Reading the interface between a minibinder and a putative toxin

The binder covered a patch of helices, strands and loops on a putative toxin from Pseudomonadota, a surface that mixed nonpolar side chains with glycines and polar groups.

The target sequence, possibly a single domain: MNRQNGIEFEKQVVAAFEHVGGVKNNIPVTVSVNGISVTTIPDMWGKSVGGMLEVKNVQSLSMSDQLRAQILHAKETGQPLNLVVSPRTSNVSRMLQQEIRETGGNVYRYNPSSNELTNF

The starting binder, 67 residues long: METLEEFDKRIEKVKKEIKSPKIEKRYKEFFKEYEKLKKENKSPVLQKALIIFMGMALYKIKKAIKQ

Computed backbone of the complex, before any changes:
């Protein structure tokens, strides 16, 4: 099931980053995107110094209202946003990658089977 | 991917760029936490995770210095 696989991948990423100061986030943020309110729940925060991390387990990833909201929130609060994708992710749009880098973050791939993190 | 040695050099460079006692005091605990987490997380994947996560904090510090 795609939803169940996404939940399991997210848990694996969260477990890895909790070792290094990350905290799972369940608190939504609401941001105005082109005059429309968008509510999103970033997956993790940095405990002591901030920073945002979002996890996606999809084959192809492009800009969405949720990601746009997280990017805008990151820029407004000075909180970099990192994006972690799975081994099945073959494409992340150039626009999304550029917008993530503009927050001070980057896009990474985590493979839970080999326990490897790499640049996308 | 950046190595831990390369990241340590970035950490030291940012430390030297902090001129304000206020900013130094504000981020003193970040630098202490980084050294603690570095000692606790020695596997290659966790070192990469550490660099990714602490890199976000270091970016914030660099921006705060420029203001």

All structures and outcomes here were predicted by computation and judged at the interface, not measured. The binder's third helix made most of the contacts, and each step applied one change to the best design so far.

The first step was F53Q. In the third helix, the binder's Phe53 had rested against target Phe17, Gly21, Gly22, Trp45, Gly46 and Leu53. Predicted affinity fell sharply. No reliable pose emerged, probably because a polar amide suited this largely nonpolar patch poorly.

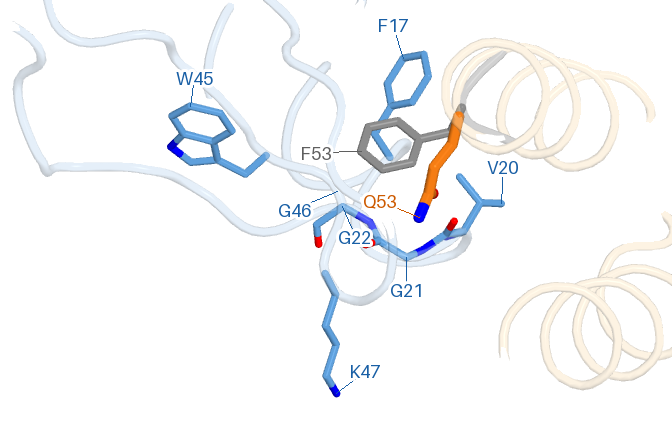
F53Q laid onto the earlier design's pose, with the old side chain gray, the new one orange and target residues, including Phe17 and Trp45, blue. The close-ups each come from a single predicted structure, whose polar contacts are dashed; a bond that most other predictions lack is treated as absent in the text.

N41L changed a binder loop residue that had touched target His19 and Val20 and hydrogen-bonded to the His19 backbone. Predicted binding was weaker. Leucine only grazed both residues, and its inability to form that bond may have contributed.

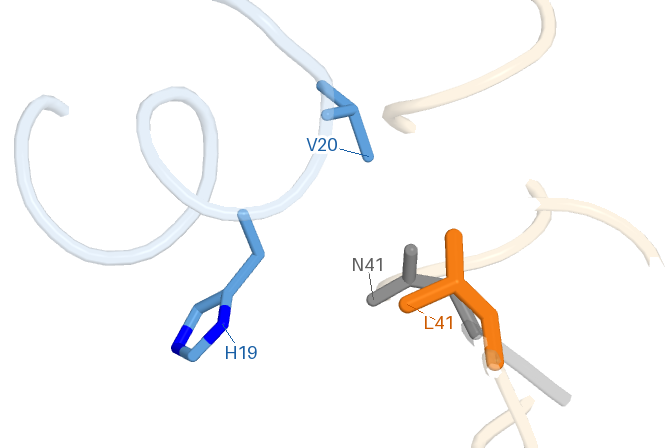
N41L beside target His19 and Val20.

Next came A49N, at a third-helix alanine lying against target Phe17 and Val20. The variant was expected to be a much weaker binder. It could not be placed with confidence, suggesting that a larger, polar group fitted badly against these hydrophobic residues.

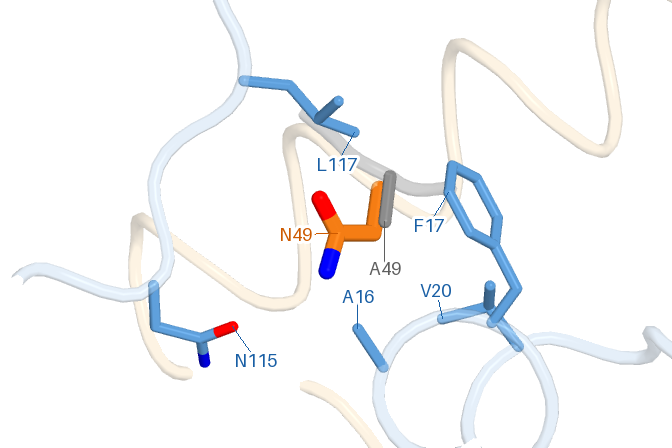
A49N near target Phe17, Val20 and Leu117.

L50W replaced the neighbouring leucine, which had touched target Val20. This design was far inferior by the score. Tryptophan still reached Val20, but binder Leu37 no longer did, and binder Asn41 lost its hold on target His19. The large ring probably displaced its neighbours.

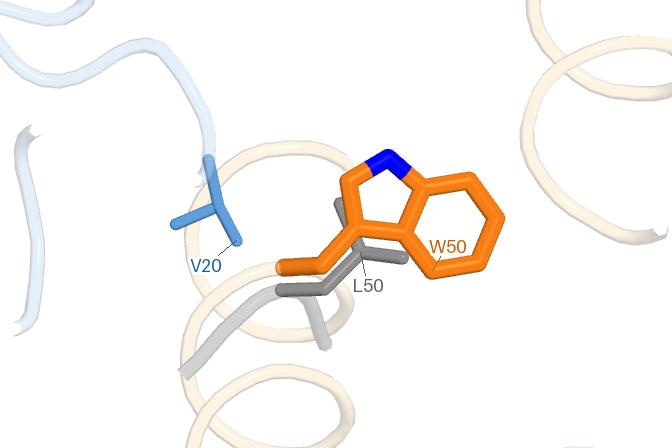
L50W beside target Val20.

In L46S, serine replaced a third-helix leucine that had leaned on target His19. Predicted affinity fell. Serine merely brushed target Val20 and was probably too short to fill the space. Binder Val45 also lost contact with target Glu116, and binder Lys60 its hydrogen bond to target Gln79.

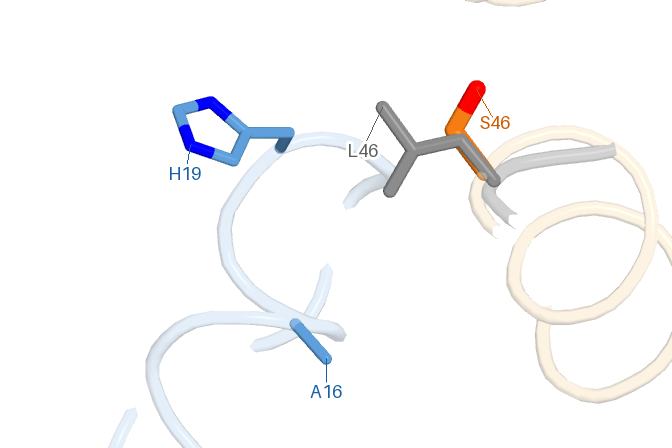
L46S with target Ala16 and His19.

K60V lay late in the third helix, where lysine had touched target Pro80 and hydrogen-bonded to Gln79 and the Val49 backbone. The variant was predicted to bind better. Valine settled against target Val49 and Gln79. Exposed hydrogen bonds compete with water, so a compact nonpolar contact may have been worth more. The change was carried forward.

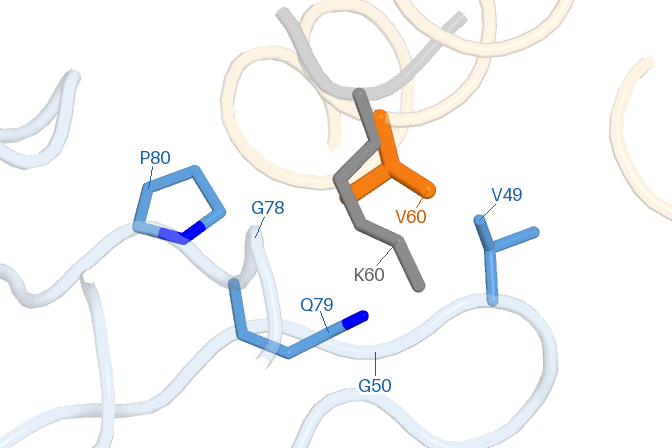
K60V among target Val49, Gln79 and Pro80.

M1Y altered the binder's first residue, which had contacted target Tyr108 and Thr118. Against the best design so far, predicted binding was much weaker. With no dependable pose the cause was unclear, though a rigid ring may have been harder to accommodate than a flexible chain.

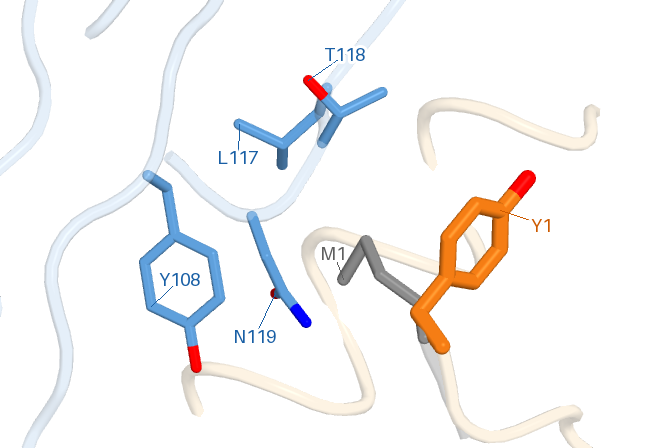
M1Y near target Tyr108 and Thr118.

N41H revisited the loop asparagine that had met target His19 and Val20. The result was inferior by the score. Histidine kept the contact and backbone hydrogen bond with His19, but neither it nor binder Ala49 touched Val20. Taken with N41L, this suggested that asparagine's fit mattered as well as its bond.

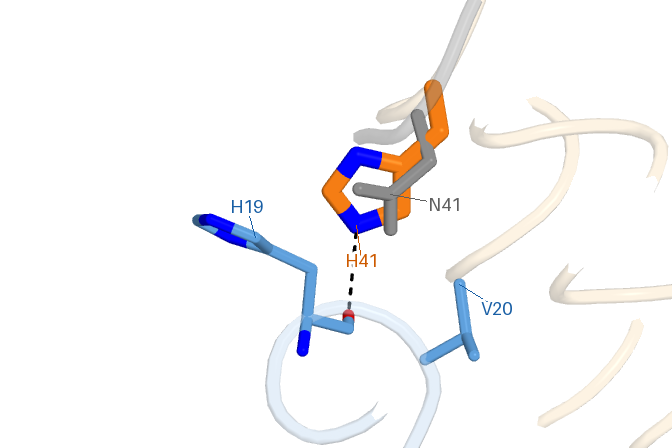
N41H beside target His19 and Val20.

M1Q put glutamine in place of the methionine lying on target Tyr108 and Thr118. Predicted affinity was essentially unchanged. Glutamine touched target Thr118 and Asn119, while binder Lys48 reached Tyr108 and Thr118 and hydrogen-bonded to Asn119. Gains and losses apparently balanced, and methionine stayed.

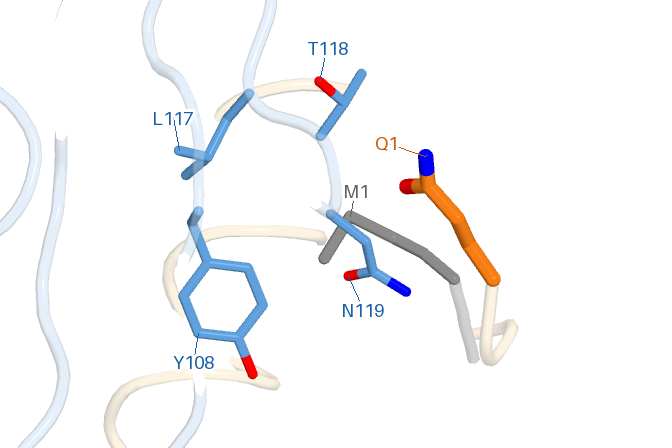
M1Q with target Tyr108, Thr118 and Asn119.

The next step, M56Y, changed a third-helix methionine nestled against target Gly51, Met52, Pro80 and Asn82. The design was predicted to bind far worse. No trustworthy pose was found, perhaps because methionine could bend along this surface in a way that tyrosine could not.

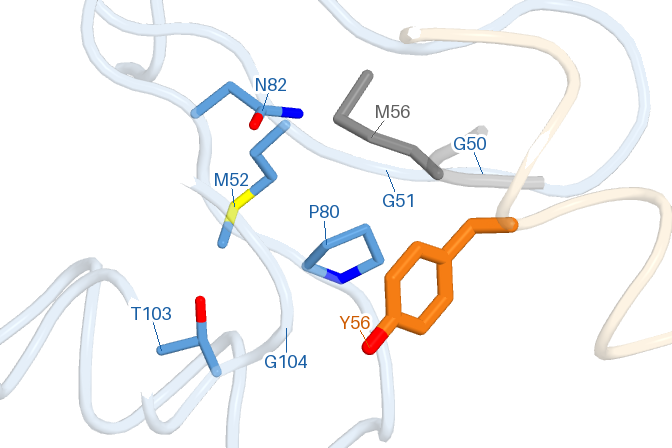
M56Y among target Gly51, Met52, Pro80 and Asn82.

I52L exchanged isomers at a third-helix position that had touched target Phe17, Tyr108 and Leu117. Predicted binding was weaker. Leucine kept Phe17 and Tyr108 but traded Leu117 for Asn82, and contacts shifted at binder Met1, Leu46, Ala49 and Phe53. The position of the side chain's branch evidently mattered.

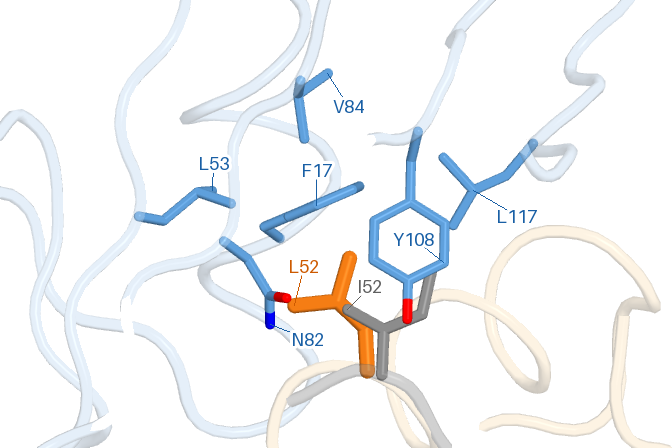
I52L with target Phe17, Asn82, Tyr108 and Leu117.

A57I replaced a third-helix alanine that had sat against target Val49. Predicted affinity fell steeply. Isoleucine still met Val49, but Phe30, in the binder's second helix, lost its contact there, so the added bulk had probably crowded it out.

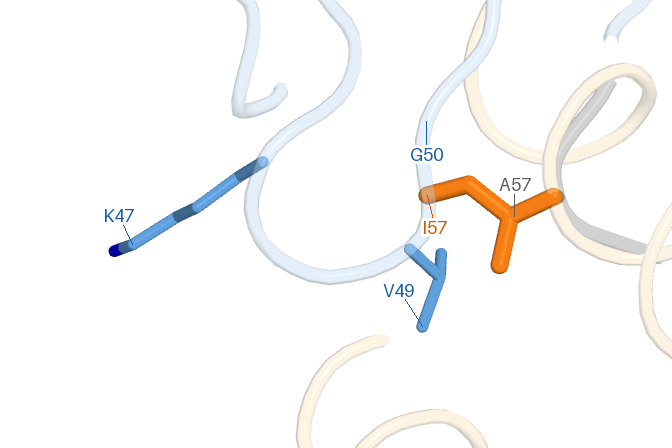
A57I near target Lys47, Val49 and Gly50.

F53Y added a hydroxyl to the ring lying on the target patch around Phe17, Gly22 and Trp45. By the score, the two designs were about level. Tyrosine hydrogen-bonded to the backbones of target Gly21 and Lys47 and gained Val20, but left Trp45 and Leu53. The new bonds may only have repaid the lost contacts and the cost of shedding water. The change was not kept.

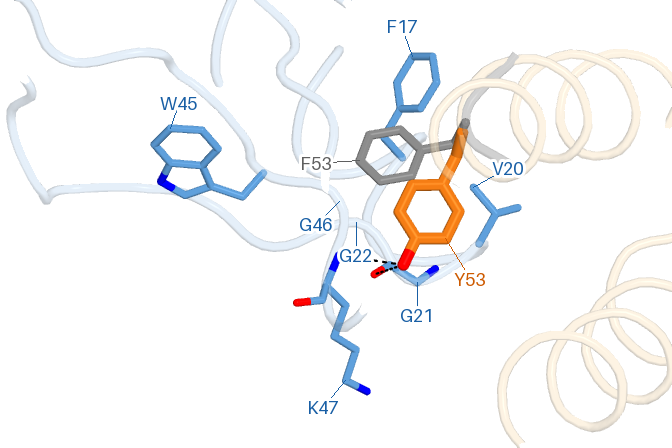
F53Y with target Phe17, Val20, Gly21 and Lys47.

A57G removed the methyl group from the alanine that had touched target Val49. This variant was expected to be a stronger binder. Glycine only skimmed target Val49 and Gly50, while the backbone of binder Ile52 gained a hydrogen bond to target Asn82. Glycine usually destabilizes a helix, but here it may have allowed a closer approach, consistent with A57I. It joined K60V in the best design so far.

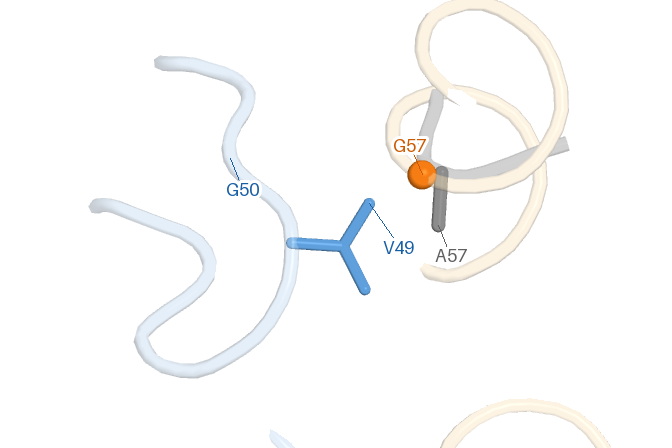
A57G beside target Val49 and Gly50.

Y59E changed a third-helix tyrosine that had covered target Pro80, Thr103 and Gly104. Predicted binding was far weaker. Glutamate left these partners and scarcely reached target Tyr108, and even the distant hydrogen bond from binder Asn41 to target His19 was lost. The ring had probably helped to seat the whole binder.

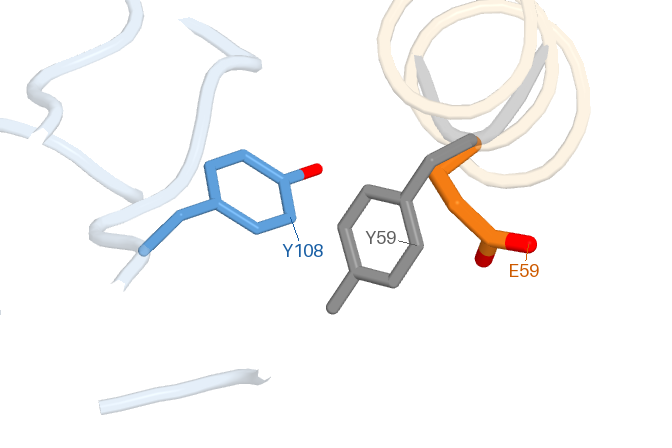
Y59E near target Tyr108, with the old binder laid onto the new pose.

F53I put a branched aliphatic side chain where the ring had contacted target Phe17, Gly21, Gly22, Trp45, Gly46 and Leu53. Predicted affinity rose. Isoleucine kept Phe17, Gly21 and Gly22 and added Val20. Binder Leu46 reached target Val20 as binder Ala49 left it, and binder Ile52 now rested on target Asn82 without the hydrogen bond. A smaller group that remained nonpolar may have let the helix settle more snugly, and the change was kept.

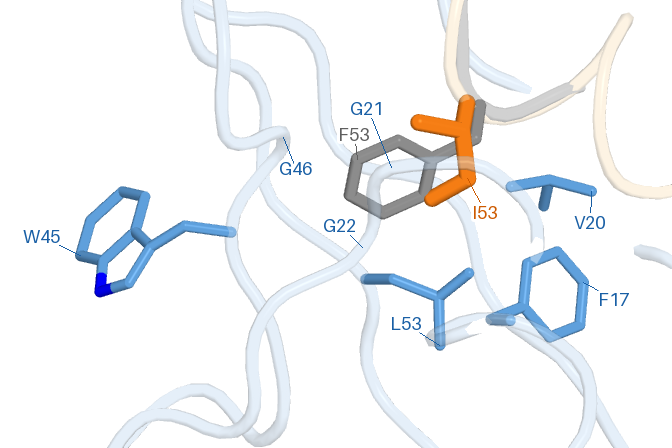
F53I among target Phe17, Val20, Gly21 and Gly22.

The best design overall carried K60V, A57G and F53I. Its interface was modelled with confidence, and it was predicted to bind far better than the starting design.

Its sequence: METLEEFDKRIEKVKKEIKSPKIEKRYKEFFKEYEKLKKENKSPVLQKALIIIMGMGLYVIKKAIKQ

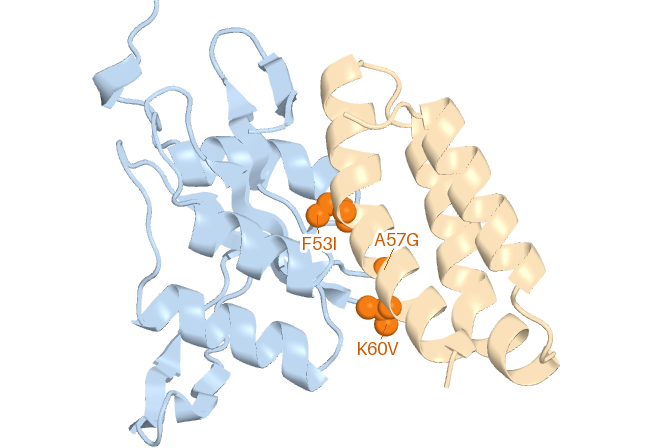
The final complex, with the target pale blue, the binder pale orange and the side chains that differ from the start as orange spheres.

The predictions favored a largely nonpolar face on the binder's third helix. Leu46, Ala49, Leu50, Ile52 and Ile53 covered the region around target Phe17 and Val20, while flexible Met56 and aromatic Tyr59 met the region around target Pro80. Position 53 favored a hydrophobic group but needed no ring, at least with Gly57 present. Near target Val49, the preference was for glycine at binder position 57 and compact valine at 60. Outside that helix, Asn41 best suited the backbone of target His19, and position 1 accepted flexible methionine or glutamine.

The predictions disfavored added bulk at binder positions 1, 49, 50, 56 and 57, altered branching at 52, and smaller polar or charged replacements at 46, 53 and 59. Close fit appeared to matter more on this surface than additional hydrogen bonds.